Q: The target is 5-formyltetrahydrofolate cyclo-ligase from Sphingomonas, with this sequence: ARRVLDHITPGAVVALYHALPDELDPAPLAGILAARGHALALPQVAPDHVTMRFVAWQPGDPLIRAEFGLLHPAAGHEVAPTIVLTPLVGFDRAGRRVGQGAGHYDRAFAALPGAVRIGYAWSVQETDAVPHDPWDVGLHAIVTEREWIGVETVA

The starting binder is a nanobody, numbered sequentially along its chain: QVQLVESGGGVVQAGGSLRLSCAASGSISGFNRVAWYRQAPGNVRRLVAAIWVTLGITNYEDSVRGRFTISRDNAENTVSLQMNSLKPEDTAIYYCNVVKPDGSRYTQKSSWGQGTQVTVSS

Backbone model:
Amino acid sequence: ARRVLDHITPGAVVALYHALPDELDPAPLAGILAARGHALALPQVAPDHVTMRFVAWQPGDPLIRAEFGLLHPAAGHEVAPTIVLTPLVGFDRAGRRVGQGAGHYDRAFAALPGAVRIGYAWSVQETDAVPHDPWDVGLHAIVTEREWIGVETVA
Amino acid sequence: QVQLVESGGGVVQAGGSLRLSCAASGSISGFNRVAWYRQAPGNVRRLVAAIWVTLGITNYEDSVRGRFTISRDNAENTVSLQMNSLKPEDTAIYYCNVVKPDGSRYTQKSSWGQGTQVTVSS
């Protein structure tokens, strides 16, 4: 999984997330990406509790606690990521996902049609088929501890 | 203000080939995504093929996979769609589309060409 991300174009902005206990933790990947000179970001839900933005961040920058145990950078400017690592509850090989429920990533993806959408997940989170609506935004790939799963047709 | 000009459309017999080209006013190496869409009569505009530049990921509508190839050429500043084994159902107006940062670094902006007609006769 990490090996495929090693081919990221210079100047990429990679959005990660602060992992909850059951999520695959992207922190080790963040160190690798930062060492290669890529800009990083973490999500922050705005005061309206609907809008999610991405805030520039580097490993070691201070974080502050938000609702539901989520952490985001204490300071930093908003950025538009070109790659978004996406946490999820479940996924299928067609790039469908079930998230934590609030729809923040789906709304963020609508504002970032040029961003690569990568599910970052444990292999055990795979299911045979995730139910979907026609307007759900699919993933371009899923990266697990075992493999890179490229999605042939992404909505 | 990216301006896009499509070319290469026309009338072709089923089984034939066409190559569409899209010239951009800005450097295509600075775009996040380049794409071709099409709109058949009476239908909505649909994605045909796209390249997400950051990882070089390509995506194709199922009906064109294996027949169409999207490419970009930074030296010529163009996006192309090679269309082989054309079928009457490929008849549509084809639109070039690019996505780039909108200058604020927190959203992205989409720009469209004027479209070029492709007609495939049976």

A: All structures and binding effects here are computed, not measured.

Q: Would the binder replacements Arg33→Met, Val99→Phe and Gln108→Met strengthen its predicted grip?

A: No, the predicted grip is far weaker. In CDR3, Gln108 hydrogen-bonds to the backbone of target Ala111 and Gly114, and Val99 rests against target Pro113, which Arg33 in CDR1 only grazes. Methionine lacks glutamine's amide and phenylalanine needs more room, but the mutant has no reliable pose to show what matters.

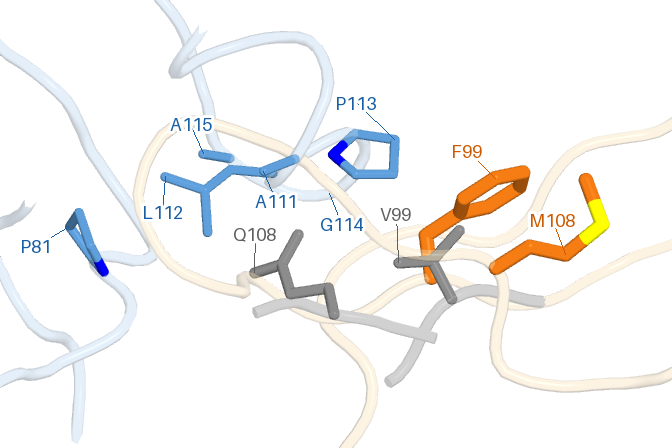
Gln108→Met and Val99→Phe overlaid on the earlier pose near target Pro113 and Gly114, with old side chains gray, new ones orange and target residues blue. Only one of the repeated predictions is pictured each time, with dashes for its possible hydrogen bonds; the text follows the consensus of the predictions, so the two can differ.

Q: Do Leu55→Tyr, Tyr106→Leu and Thr107→Tyr disrupt the modelled association?

A: Yes, severely, and the binder's placement becomes uncertain. Leu55 in CDR2 normally nestles against target Ile8 and Ile83, Tyr106 lies on target Glu78, and Thr107 hardly reaches the surface. Either new ring could crowd the interface, though no single replacement can be blamed.

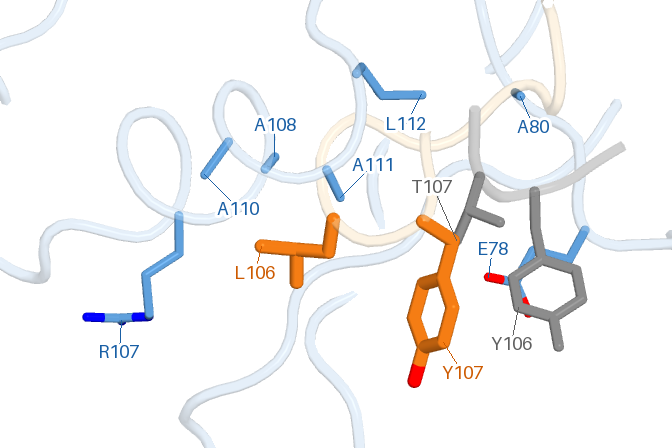
Tyr106→Leu and Thr107→Tyr overlaid on the earlier pose, near target Glu78, Ala80 and Leu112.

Q: In which direction do Arg33→Ile, Arg105→Val and Gln108→Leu push predicted binding?

A: Steeply downward. Three polar side chains become hydrophobic, and no convincing complex forms. Arg105 bonds to target Ala80 through its backbone, which valine could in principle preserve, whereas leucine cannot make glutamine's side-chain hydrogen bonds.

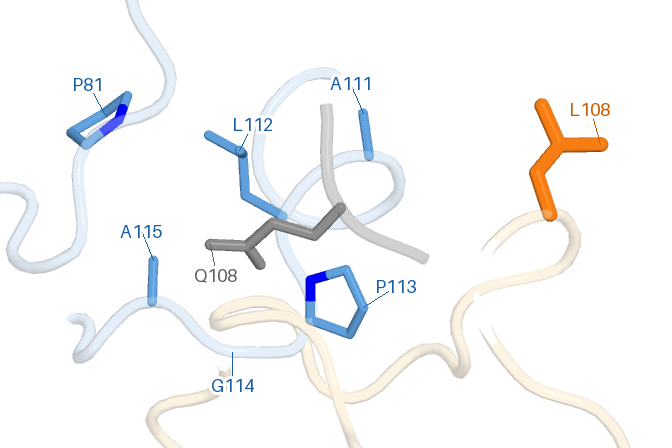
Gln108→Leu overlaid on the earlier pose, beside target Ala111 through Ala115.

Q: What happens to predicted affinity when Leu55→Phe is introduced?

A: It falls sharply, leaving no dependable pose. Phenylalanine is still hydrophobic, so shape is the likely problem: the patch formed by target Ile8 and Ile83 seems to suit a branched leucine better than a larger, rigid ring.

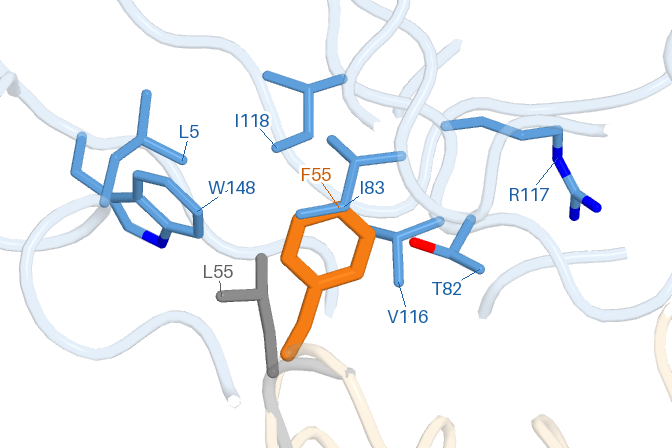
Leu55→Phe overlaid on the earlier pose, near target Ile83, Val116 and Ile118.

Q: Would Tyr106→Pro tighten the modelled grip?

A: Yes, predicted binding strengthens, and this mutant becomes the working design. Proline keeps tyrosine's contact with target Glu78 and adds Val79, while binder Gln108 gains a hydrogen bond to the backbone of target Pro81. Proline restricts backbone motion, so it may hold CDR3 in a shape that fits this loop.

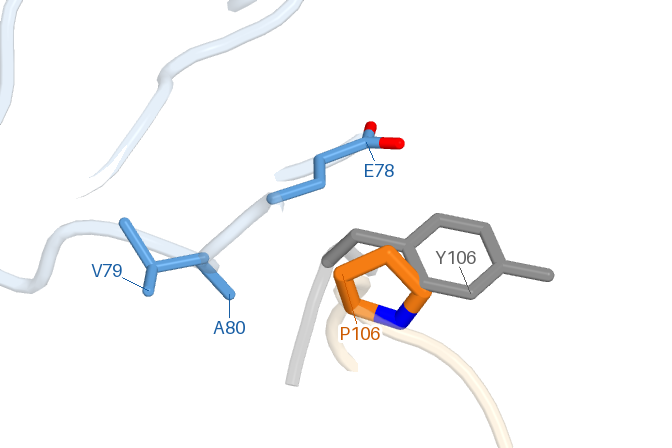
Tyr106→Pro beside target Glu78, Val79 and Ala80.

Q: Is Gln108→Tyr predicted to disrupt association?

A: Yes, badly. Glutamine bridges the backbone of target Pro81 and Gly114 with hydrogen bonds and also touches Leu112. In this working design, tyrosine may be unable to take over that role, but the mutant's pose is too uncertain to say why.

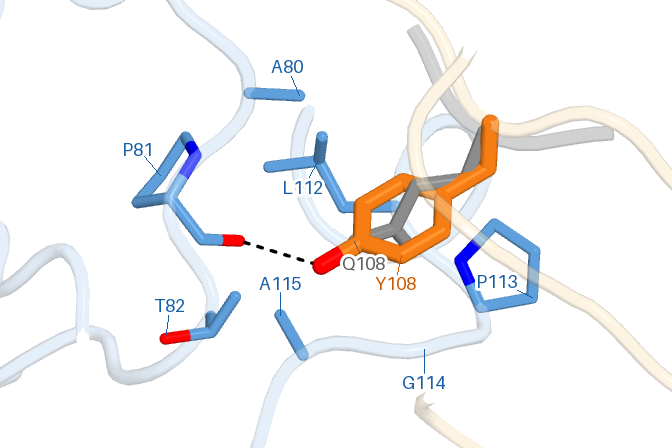
Gln108→Tyr near target Pro81, Leu112 and Gly114.

Q: Which way do Asn32→Ala, Val99→Ile and Pro106→Tyr move computed binding?

A: Far downward, with no settled pose. Asn32 and Val99 both touch target Gly114, and Val99 also meets Pro113, so a smaller and a larger side chain arrive at the same loop. The mutant also gives up the helpful proline, and these effects cannot be separated.

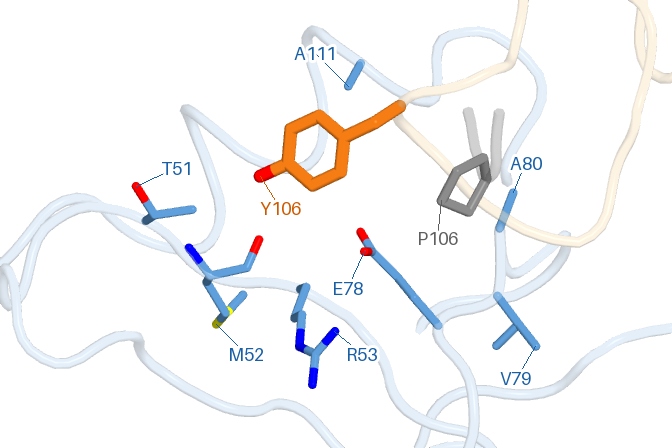
Pro106→Tyr overlaid on the earlier pose, near target Glu78, Val79 and Ala80.

Q: How does predicted affinity respond to Leu55→Trp, Asn59→Val and Pro106→Ala?

A: It drops steeply, and the binder finds no clear position. Tryptophan puts another large ring by target Ile8 and Ile83, consistent with the phenylalanine result. However, Asn59's contact with target Thr153 and Pro106's restraint on the backbone are also at stake.

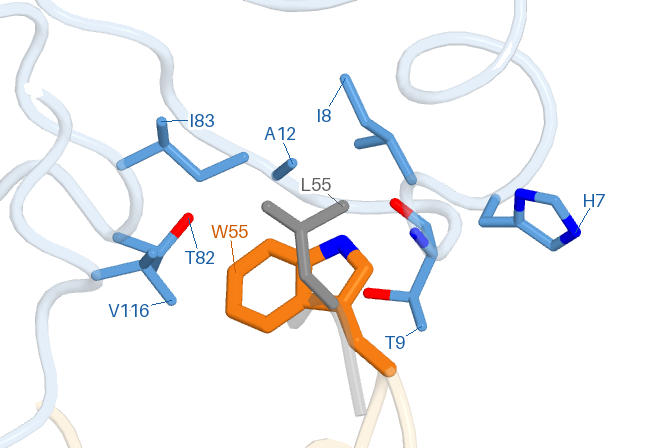
Leu55→Trp overlaid on the earlier pose, near target Ile8 and Ile83.

Q: Would Trp52→Leu, Ile57→Asp and Pro106→Tyr strengthen the computed hold?

A: No, the predicted hold weakens greatly, without a trustworthy pose. Trp52 in CDR2 covers target Gly114, Ala115, Val116 and His140 and hydrogen-bonds to the target backbone. Leucine offers less surface and no side-chain donor, while aspartate puts a charge where Ile57 meets the nonpolar target Val116. Either could add to the cost of losing proline.

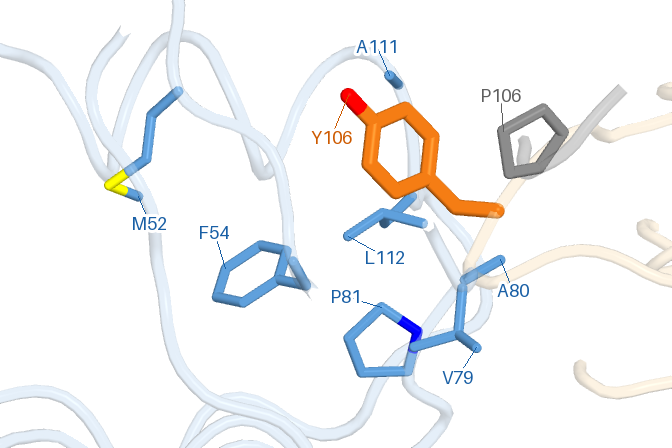
Pro106→Tyr overlaid on the earlier pose, near target Val79, Ala80 and Pro81.

Q: Do Trp52→Tyr, Pro101→Thr and Gln108→Tyr disrupt the predicted association?

A: No, the model favors association much more strongly, and all three enter the working design. Tyr52 covers the same target residues as tryptophan but trades backbone hydrogen bonds for one to His140. Tyr108 spreads over target Ala80, Leu112, Pro113 and Gly114 and keeps the bond to Pro81. Thr101 skims the surface, where proline made no lasting contact. Since Gln108→Tyr was harmful alone, its value apparently depends on one or both companions.

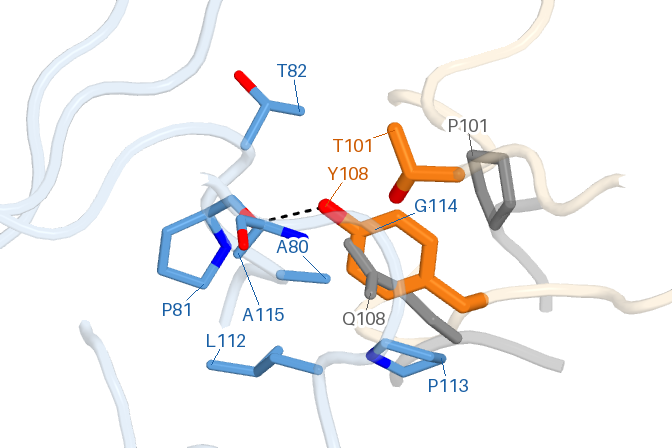
Gln108→Tyr and Pro101→Thr near target Ala80, Pro81, Thr82 and Leu112.

Q: In which direction do Tyr52→Phe, Pro106→Gly and Tyr108→Gln push modelled binding?

A: Sharply downward. Phe52 keeps the ring contacts but has no hydroxyl to bond with target His140. Flexible Gly106 only brushes target Glu78 and Val79. Gln108 regains its bond to target Gly114 but no longer covers Ala80 and Pro113. Each loss could contribute.

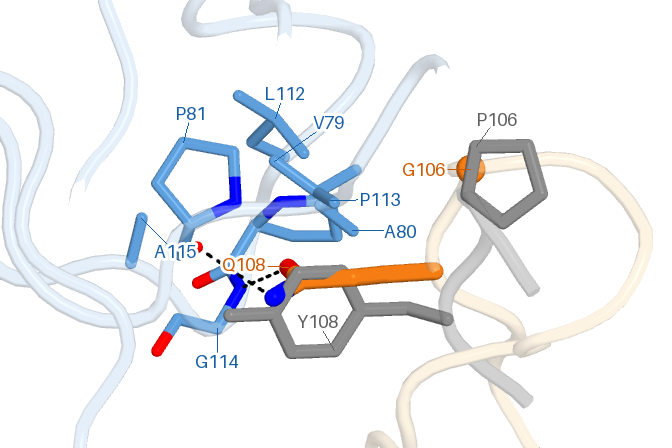
Tyr108→Gln and Pro106→Gly near target Val79, Ala80, Pro113 and Gly114.

Q: What happens to computed affinity with Tyr52→Asn, Thr58→Arg and Thr107→Ile?

A: It falls heavily, and no credible pose remains. Both threonines sit at the fringe, by target Glu152 and Ala80 respectively. Asparagine is too small to match Tyr52's coverage of target Gly114 through Val116, which makes it a plausible but unproven culprit.

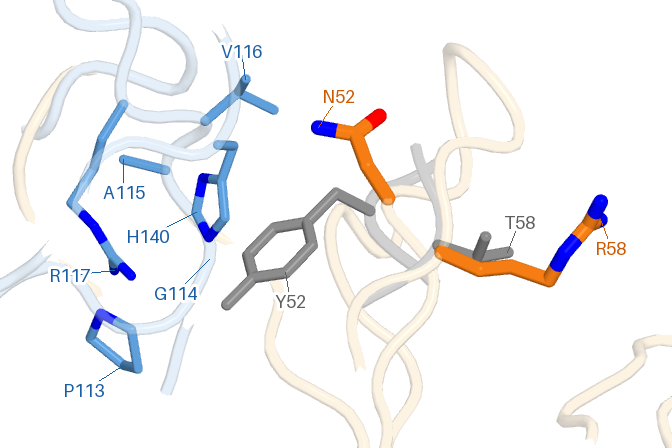
Tyr52→Asn and Thr58→Arg overlaid on the earlier pose, near target Gly114, Val116 and His140.

Q: Would Tyr108→Met improve the predicted grip?

A: No, it is predicted to be much weaker. Methionine still lies against target Leu112, Pro113 and Gly114 and even reaches Thr82 and Ala115, but loses the Ala80 contact and the hydrogen bond to Pro81's backbone. Nonpolar contact alone seems insufficient here.

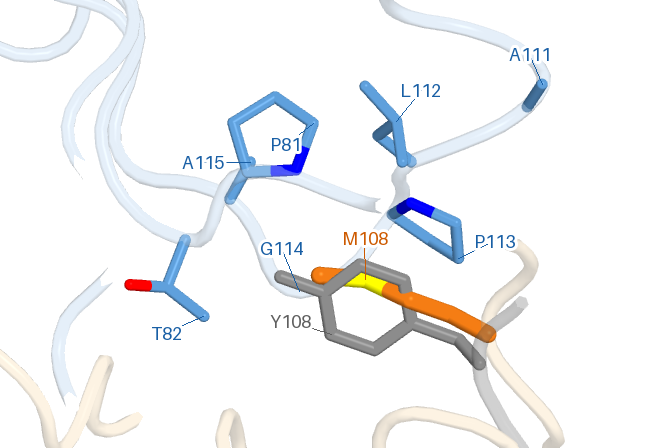
Tyr108→Met beside target Pro81, Thr82 and Leu112 through Ala115.

Q: Are Val53→Thr, Thr54→Ser and Asn59→Ala expected to disrupt association?

A: No, predicted association is promoted, and all three CDR2 replacements join the working design. Ser54 keeps the backbone pairing with target Thr9 and adds hydrogen bonds to Thr9 and Thr82. Ala59 gives up asparagine's bond to target Val154 and rests on Ala155, as binder Leu47 and Tyr52 now do. Thr53, like valine, scarcely meets the target. Smaller side chains may let the loop settle closer, though the credit cannot be divided.

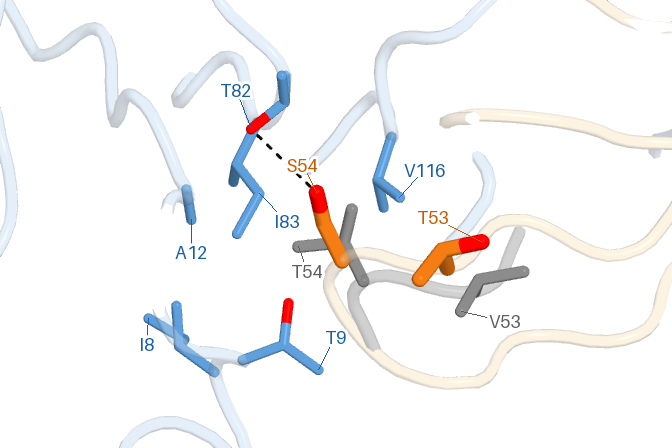
Thr54→Ser and Val53→Thr near target Thr9, Thr82 and Ile83.

Q: Which way do Arg33→Thr, Ser54→Glu and Thr107→Ala shift predicted binding?

A: Far downward, leaving the pose unresolved. Arg33 in the working design hydrogen-bonds to the backbone of target Pro113, probably beyond threonine's reach. Glutamate brings length and charge to Ser54's spot between target Thr9 and Thr82. Thr107 has little contact to lose.

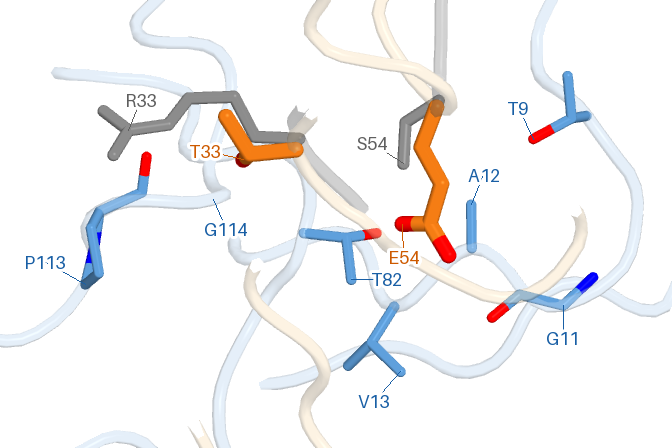
Ser54→Glu and Arg33→Thr overlaid on the earlier pose, near target Thr9, Thr82 and Pro113.

Q: What do Val99→Leu, Thr107→Gln and Tyr108→Asn do to modelled affinity?

A: It falls substantially. Leu99 still touches target Pro113, and Gln107 makes no persistent contact. Asn108 bonds to the backbone of target Ala111 instead of Pro81 and retains only Pro113 from tyrosine's broad footprint. Binder Arg33 and Tyr52 also lose their hydrogen bonds, suggesting that the disturbance spreads beyond CDR3.

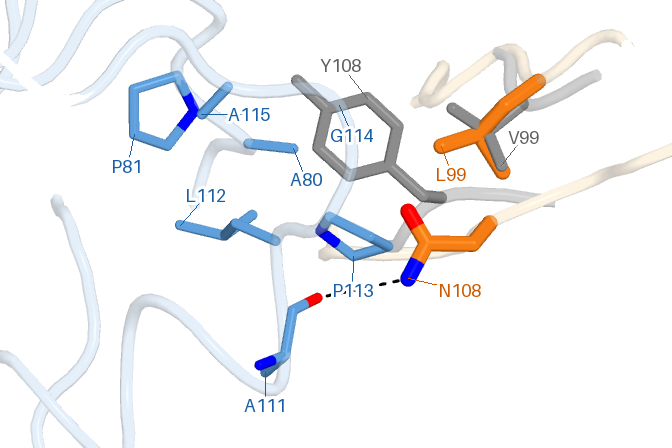
Tyr108→Asn and Val99→Leu near target Pro81, Ala111 and Pro113.

Q: Would Tyr52→Trp strengthen the predicted grip?

A: No, the predicted grip weakens. Tryptophan bonds to the backbone of target Pro113 instead of to His140 and loses touch with Ala155. Binder Arg33's bond to Pro113, Ser54's bond to Thr82 and Ala59's contact with Ala155 also disappear. The larger ring may nudge its neighbors out of place.

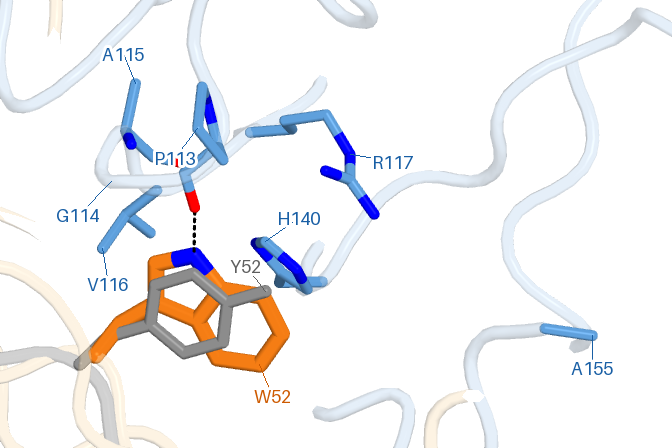
Tyr52→Trp near target Pro113, His140 and Ala155.

Q: Which design comes out best overall?

A: The working design carrying Trp52→Tyr, Val53→Thr, Thr54→Ser, Asn59→Ala, Pro101→Thr, Tyr106→Pro and Gln108→Tyr. It is predicted to bind far better than the start, with a confidently modelled interface.

Its sequence is: QVQLVESGGGVVQAGGSLRLSCAASGSISGFNRVAWYRQAPGNVRRLVAAIYTSLGITAYEDSVRGRFTISRDNAENTVSLQMNSLKPEDTAIYYCNVVKTDGSRPTYKSSWGQGTQVTVSS

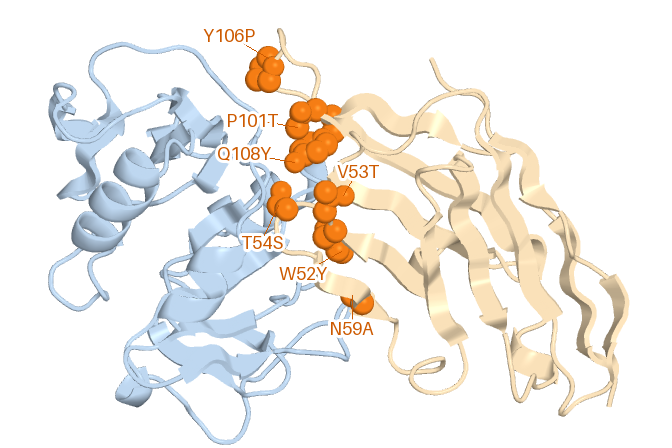
The whole final complex, with the target pale blue, the binder pale orange and side chains that differ from the start as orange spheres.

Q: What does this target want from a binder?

A: The predictions favor two tyrosines flanking the target's Pro113–Gly114 loop, each combining ring contact with a hydrogen bond. Binder Tyr52 reaches target His140, and Tyr108 reaches the backbone of target Pro81, although Tyr108 is favored only once Tyr52 and Thr101 accompany it. Binder Pro106 suits target Glu78 and Val79.

In CDR2, they favor branched hydrophobic side chains at 55 and 57, against target Ile8, Ile83 and Val116. A small hydroxyl at 54 and alanine at 59 also fit, though their benefit appears only as part of a group. Binder Arg33 and Val99 meet target Pro113, while framework Leu47, Asp62 and Arg65 touch the target's C-terminal tail.

The predictions argue against aromatic rings at 55, a return to tryptophan at 52 and methionine at 108. Mutants that remove Pro106 or Arg33, enlarge Val99, or put a negative charge at 54 or 57 also fare poorly, but always alongside other replacements, so those warnings are less certain.